Q: The target is a bacterial SRPBCC family protein.

Target sequence: MKNIGLTLLSLLVLLPFASRADERALLVVAEAVEINAQPAEVWKFVKRFDGLKDWHPAFAKSEIIKGRDGHVGAVRALTVKDGPTFTEELLAINDASMAYTYDIIESPLPLDRYQSTMTVKPNSSGGTTVTWIGTFVRKNPRDNLAEGESDAGAVKFISGAYAGGLQNLKKVMESK

Starting minibinder: DERDEREEREQFERFLRQQLDRLFQSLTRQLTNPEVLDLEDISRIFRTFAIFMRAAGGEFTRRQIEEFVRLALKKFRR

Predicted starting complex, target first:
């Protein structure tokens, strides 16, 4: 629980930070899918932090390497098919809200300060909307970047990973 | 305990709301950036806003919605 002293300190820290001229924009990506399945069933499936490989086609492995699945502080290791491994930590989860938030601990991606939220909500057709929202900055602080290191390139890459994963999640959930 | 579960849900929802507000501010900065002229980027910004509205579960204020629409119209007048 925050108190007034912590709030005032936060404001003081913001003033010096604002004068640093950190020019990297906070980038935002969001994707969503509509699934013809019950929200509780979708949540039961996607809330498994170690279960990403069971629906996201880019990953060969997903495993808890620290903590316990579904508990704050759990760390998952993800291995891309024919690619690198990175690790992510569960920061917040709530079953009643059907949402969780996580960040990247270690990654070969050209990104920093990555944080992401998955949400599951009923839709108006008796099914489910799943949203996947991420924020990050590019890792390279320089302004004049090659396309692969640019803000636009990073956004396109993450958006594609989210959209492709969610489309396959839809296929998996609707074949049950 | 039902009261504890309600308090935990409400605390989580406040956390999520704060995150979505921060992301909304970032999205509007992207929309107003004069270097963002590619139709693909603009379309992505609209899709992202629509997804925020769904994720927020109706929590976006009328003022936030009106501000986004105003900025979008301004962008297209160029």
């Amino acid at each position: 629980m925050k108190n007034i002293g912590l709030t005032l300190l936060s404001l003081l820290v913001l003033l010096p930070f604002a004068s640093r001229a950190d020019e990297r924009a906070l980038l935002v990506v969001a994707e969503a899918v509509e699934i013809n399945a019950q929200p509780a069933e979708v949540w039961k499936f996607v809330k498994r932090f170690d279960g990403l490989k069971d629906w996201h086609p880019a990953f060969a492995k997903s495993e808890i390497i620290k903590g316990r699945d579904g508990h704050v502080g759990a760390v998952r290791a993800l291995t891309v098919k024919d690619g690198p491994t990175f690790t992510e930590e569960l920061l917040a989860i709530n079953d009643a809200s059907m949402a969780y938030t996580y960040d990247i601990i270690e990654s070969p991606l050209p990104l920093d300060r990555y944080q992401s939220t998955m949400t599951v909500k009923p839709n108006s057709s008796g099914g489910t909307t799943v949203t996947w929202i991420g924020t990050f900055v590019r890792k390279n602080p320089r302004d004049n970047l090659a396309e692969g290191e640019s803000d636009a390139g990073a956004v396109k890459f993450i958006s594609g990973a989210y959209a492709g994963g969610l489309q396959n999640l839809k296929k998996v959930m609707e074949s049950k | 305990d039902e009261r504890d579960e309600r308090e935990e849900r409400e605390q989580f929802e406040r956390f999520l709301r704060q995150q979505l507000d921060r992301l909304f501010q970032s999205l509007t900065r992207q929309l107003t950036n004069p270097e963002v002229l590619d139709l693909e980027d603009i379309s992505r910004i609209f899709r992202t806003f629509a997804i925020f509205m769904r994720a927020a579960g109706g929590e976006f204020t009328r003022r936030q919605i009106e501000e986004f629409v105003r900025l979008a119209l301004k962008k297209f007048r160029r």

All structures and effects on binding here are a model's predictions, not measurements.

What does Arg22→Gln do in the binder's first helix?

A: It is predicted to be harmful. Arg22 only grazes target Leu26, and glutamine finds no stable partner. The binder shifts, and its Ala55 leaves target Thr131. So faint an original contact does not readily explain the loss.

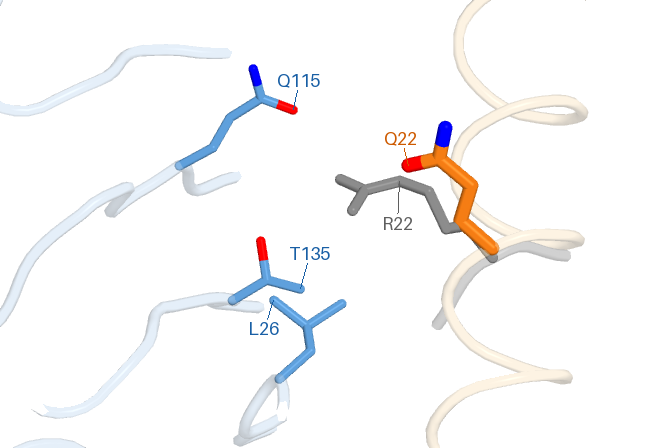
Arg22→Gln, with the old side chain in gray, the new in orange, and target Leu26, Gln115 and Thr135 in blue. Dashes in these pictures mark polar contacts in a single prediction; the text counts only contacts that most of the models share.

Q: What about Ile51→Trp, in the second helix?

A: This mutant is far less likely to bind, by the model. Ile51 nestles against target Ala30, Glu31, Ala32 and Thr131, whereas with tryptophan the binder cannot be placed reliably. The double ring is probably a poor fit for this patch of strands.

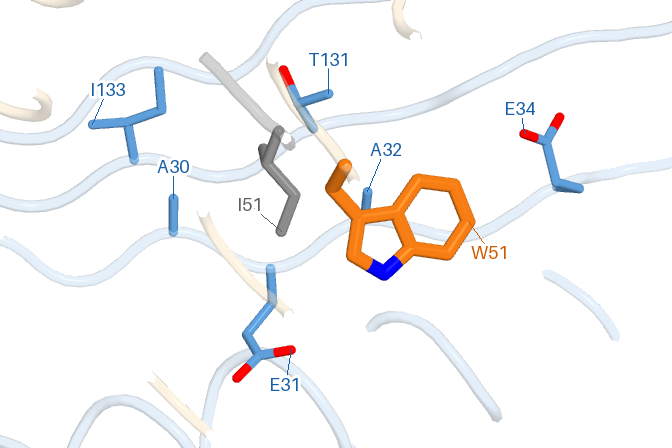
Ile51→Trp, with target Ala30, Glu31, Ala32 and Thr131.

Q: And Gln30→Trp, in the first helix?

A: It is predicted to be very harmful. Gln30 just brushes target Leu26, yet the mutant has no dependable docking position. There may be too little room for tryptophan, though the contacts do not establish that.

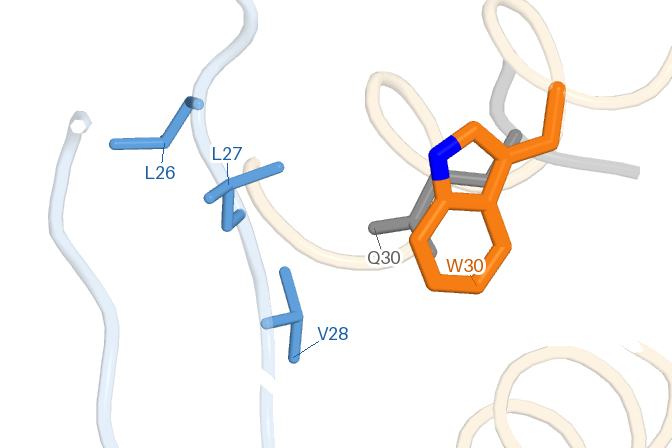
Gln30→Trp overlaid on the earlier pose, with target Leu26, Leu27 and Val28.

Q: How does Ala55→Val fare in the second helix?

A: By the model, binding becomes less likely. Valine keeps alanine's contact with target Thr131 and adds target Lys121, but binder Glu13 loses its hydrogen bond to target Ser97. A branched side chain may disturb how closely the helices sit on the target.

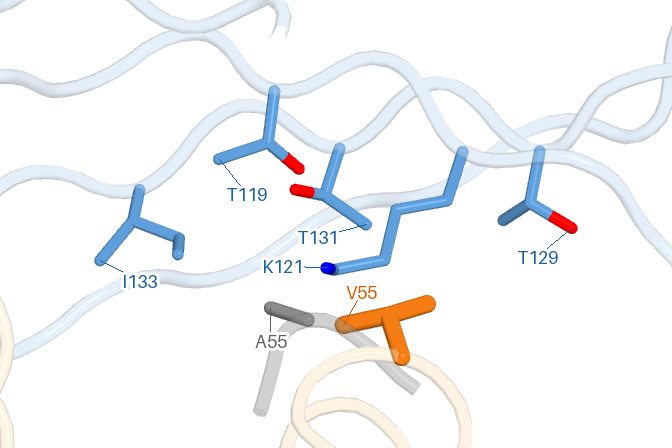
Ala55→Val, with target Lys121, Thr129 and Thr131.

Q: What happens with Thr48→Ser, on the same helix?

A: The prediction is that it does great harm. Thr48 rests on target Ala30, and with serine the binder's placement becomes uncertain. Serine keeps the hydroxyl but lacks the methyl group, which suggests that this small nonpolar contact matters.

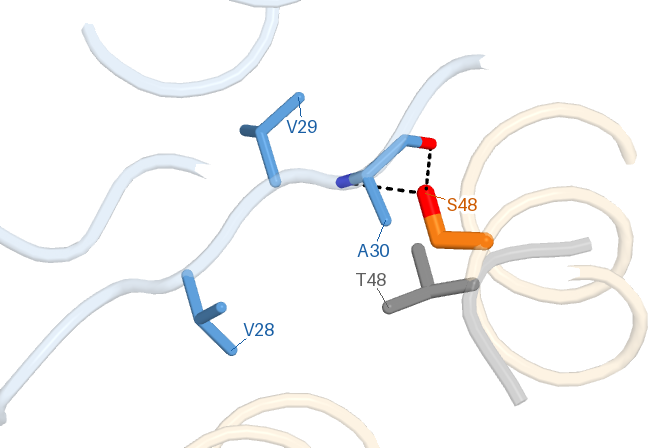
Thr48→Ser, with target Val28, Val29 and Ala30.

Q: What about Leu16→Phe, in the first helix?

A: The model makes this mutant less likely to bind. Phenylalanine presses on target Thr117, which leucine only skims, but the binder moves. Its Phe12 gains target Tyr100, while its Arg9, Glu13 and Phe52 lose target Ala96, Ser97 and Val28, respectively. The local gain seems to cost the wider fit.

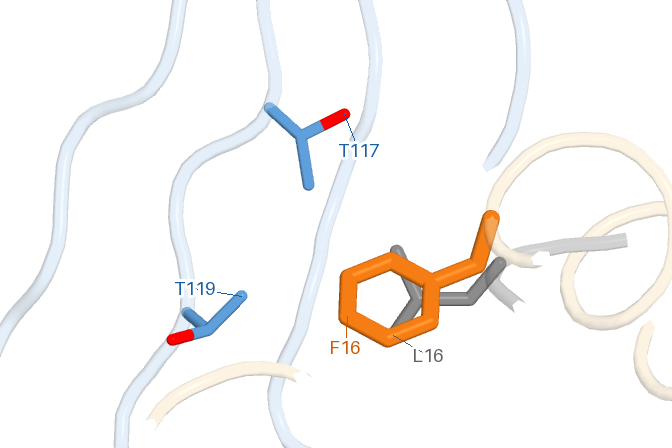
Leu16→Phe, with target Thr117 and Thr119.

Q: And Ser26→Val, further along that helix?

A: It is predicted to be helpful, and this mutant becomes the current lead. Serine's hydrogen bond to the backbone of target Leu26 gives way to packing against target Leu26 and Val28, while binder Leu23 loses its contact with that Val28. These nonpolar target residues probably suit a nonpolar partner better.

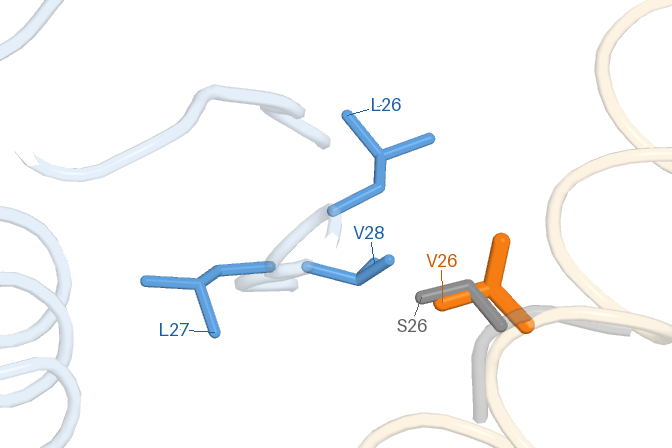
Ser26→Val, with target Leu26, Leu27 and Val28.

Q: With Val26 in place, what does Arg54→Asp do in the second helix?

A: Binding is far less likely, by the model. Arg54 forms a salt bridge with target Glu34 and lies against target Thr129. Aspartate does neither, only grazing target Lys121 as the binder shifts. It is probably too short, and its negative charge is ill suited to the glutamate.

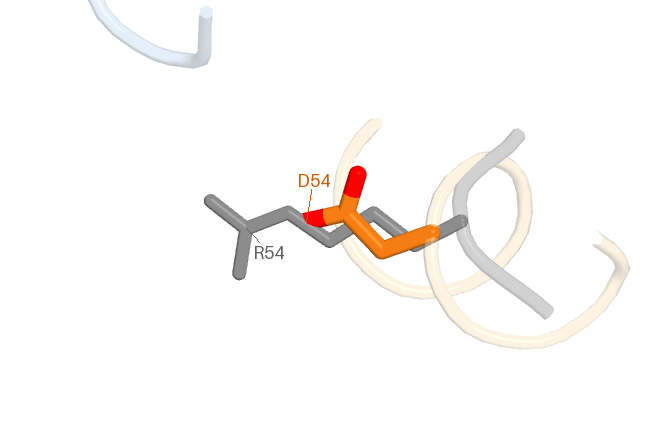
Arg54→Asp, with the old binder overlaid on the new pose and no target residue near enough to draw.

Q: And Arg54→Tyr?

A: That substitution is predicted to be harmful. The salt bridge goes, leaving light touches on target Lys121, Thr129 and Thr131. A neutral ring apparently cannot replace arginine's flexible reach and positive charge.

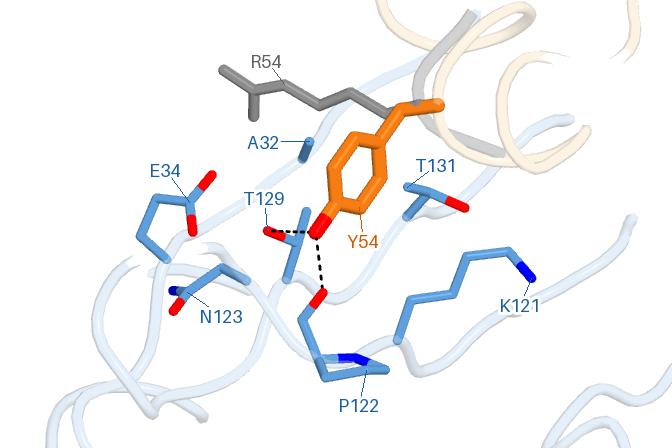
Arg54→Tyr, with target Glu34, Lys121, Thr129 and Thr131.

Q: What comes of Leu23→Gly, in the first helix?

A: The mutant is more likely to bind, by the model, so the current lead now carries Gly23 and Val26. Leucine leans on target Thr135, whereas glycine only skims that residue and target Val28. However, binder Val26 now reaches target Leu27, and binder Leu27 meets target Val28. Glycine usually destabilizes helices, but removing bulk here may let its neighbors settle closer.

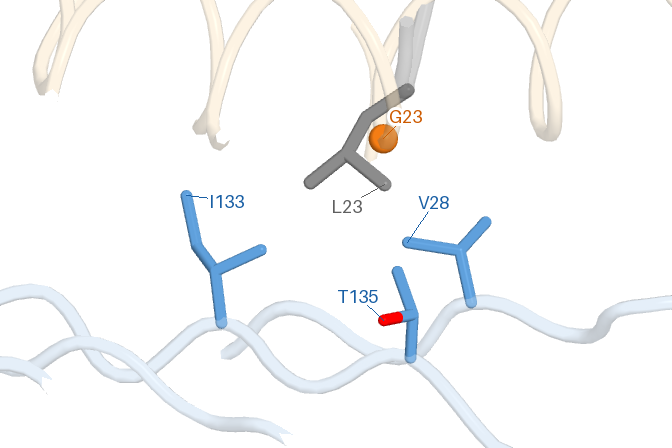
Leu23→Gly, with target Val28, Ile133 and Thr135.

Q: How does Ile51→Thr compare with that lead?

A: It is predicted to be very harmful. Isoleucine here covers target Ala30, Glu31, Ala32, Thr131 and Ile133, while threonine merely brushes target Lys121 and Thr129. The binder moves, gaining contacts through its Gln30 and Val36 but losing others, including that of its Phe52 with target Val28. Threonine is probably too small and polar for the patch.

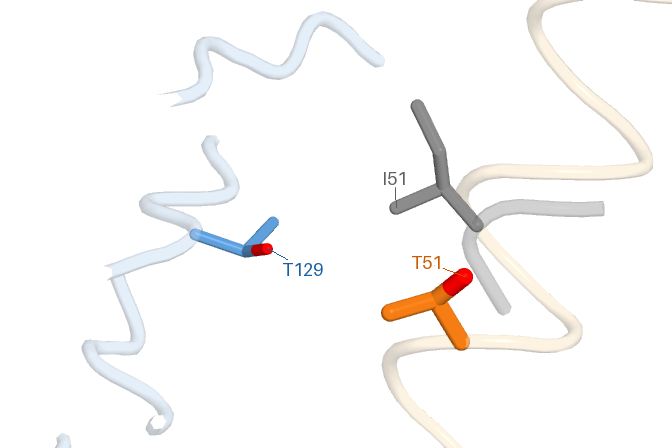
Ile51→Thr, with the old binder overlaid on the new pose beside target Thr129.

Q: What about Gln19→Lys, in the first helix?

A: By the model, this mutant is much less likely to bind. Glutamine lightly touches target Gln115 and Thr117. Lysine forms a hydrogen bond to that Gln115, but binder Arg54 loses its salt bridge to target Glu34. That loss may contribute, though it does not clearly explain so large an effect.

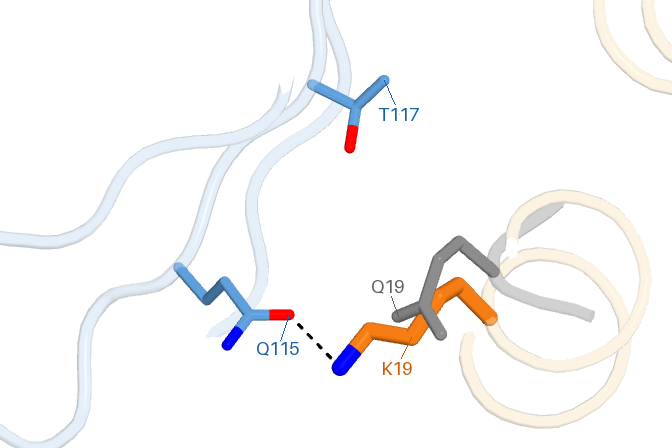
Gln19→Lys, with target Gln115 and Thr117.

Q: And Arg22→Lys?

A: It is predicted to be harmless but no real help, so the current lead keeps arginine. Faint contacts with target Gln115 and Thr135 are exchanged for packing on target Leu26. Taken with the glutamine mutant, this hints that a long, positive side chain suits the position.

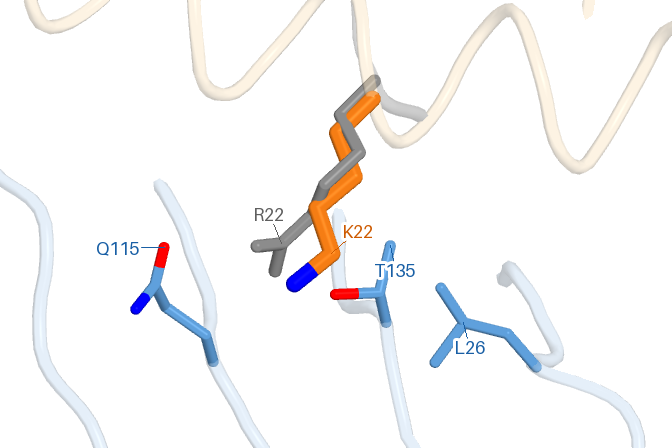
Arg22→Lys, with target Leu26, Gln115 and Thr135.

Q: What does Arg54→Leu do?

A: It makes binding far less likely, by the model. Where arginine engages target Glu34 and Thr129, leucine leaves the binder without a convincing placement. Like aspartate and tyrosine, it lacks the positive tip that seems useful here.

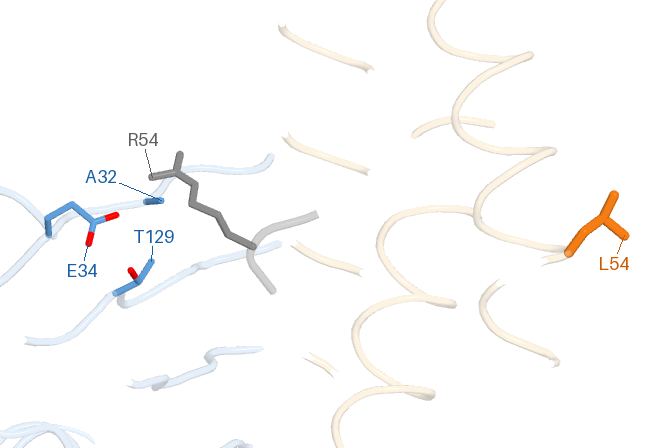
Arg54→Leu overlaid on the earlier pose, with target Ala32, Glu34 and Thr129.

Q: How about Gly57→Asp, in the loop after the second helix?

A: This substitution is predicted to be helpful, and it joins Gly23 and Val26 in the current lead. Glycine has no lasting contact with the target, whereas aspartate rests against target Lys121 and forms a salt bridge with it. The new charge pair plausibly anchors the loop.

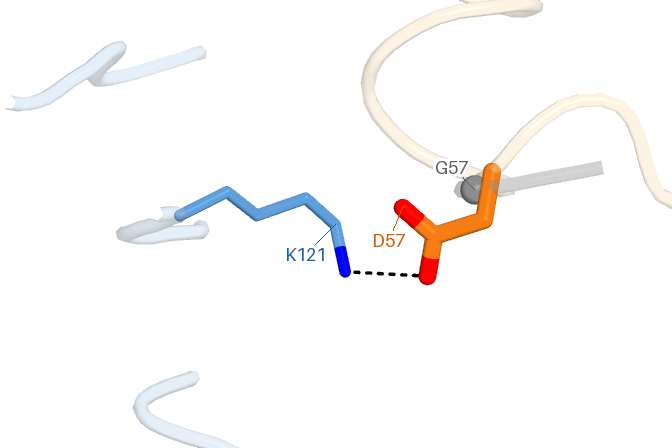
Gly57→Asp, with target Lys121.

Q: And Ile51→Met?

A: The model makes it far less likely to bind. Methionine leaves isoleucine's patch for target Thr129 as the binder shifts. Binder Arg44 and Thr48 pick up target Glu31, but binder Arg9, Phe52 and Ala55 lose target Asn94, Val28 and Thr131, respectively. Being nonpolar is apparently not enough without isoleucine's compact, branched shape.

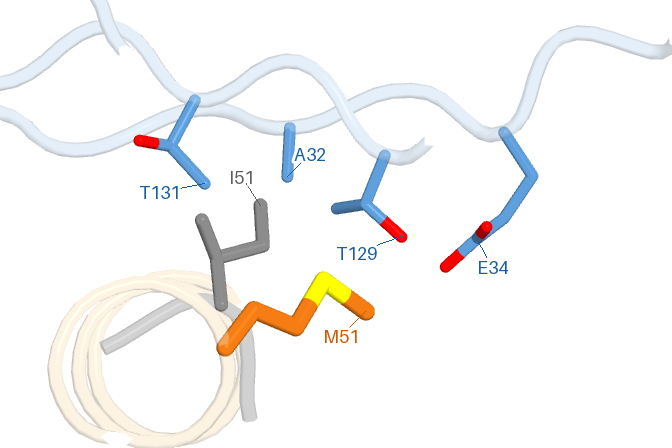
Ile51→Met, with the old binder overlaid on the new pose beside target Ala32, Glu34, Thr129 and Thr131.

Q: Which design comes out best overall?

A: The one combining Leu23→Gly, Ser26→Val and Gly57→Asp. By the model, it is far more likely to bind than the starting design, and its interface is predicted with confidence.

Its sequence: DERDEREEREQFERFLRQQLDRGFQVLTRQLTNPEVLDLEDISRIFRTFAIFMRAADGEFTRRQIEEFVRLALKKFRR

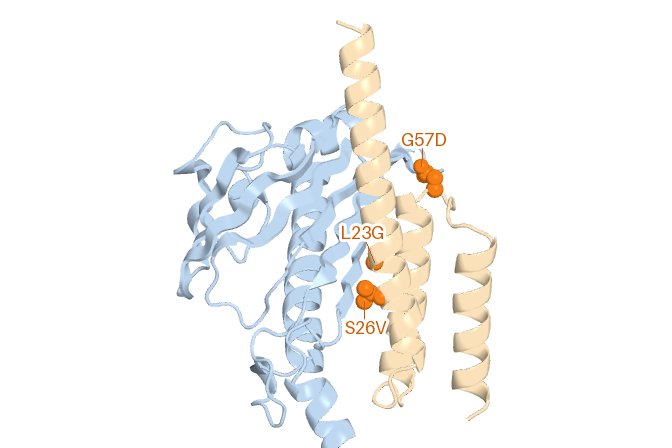
The final complex, with the target in pale blue, the binder in pale orange and the changed side chains as orange spheres.

Q: What does this target want from a binder?

A: The predictions favor closely fitted, mostly nonpolar side chains against its strands. On the binder's first helix, aromatic Phe12 and Phe15 cover the target region from Ala92 to Thr101, and Glu13 hydrogen-bonds to target Ser97. A tiny residue at binder position 23 appears to help Val26 and Leu27 close in around target Val28.

On the second helix, they favor threonine at 48 against target Ala30, isoleucine at 51 across target Ala30 to Ala32, Thr131 and Ile133, and a small alanine at 55. Binder Phe52 adds an aromatic contact with target Val28 and Ile133.

Among charged residues, they favor aspartate at binder position 57, facing target Lys121, and arginine or lysine at 22. Arginine is also preferred at 54, although in the final complex only its packing on target Thr129 is evident, so the salt bridge to target Glu34 is less certain.

They argue against reshaping binder Thr48, Ile51 or Arg54, putting lysine at 19, or adding bulk at 16, 30 or 55. A new contact is no predicted gain when it unsettles the rest of the interface.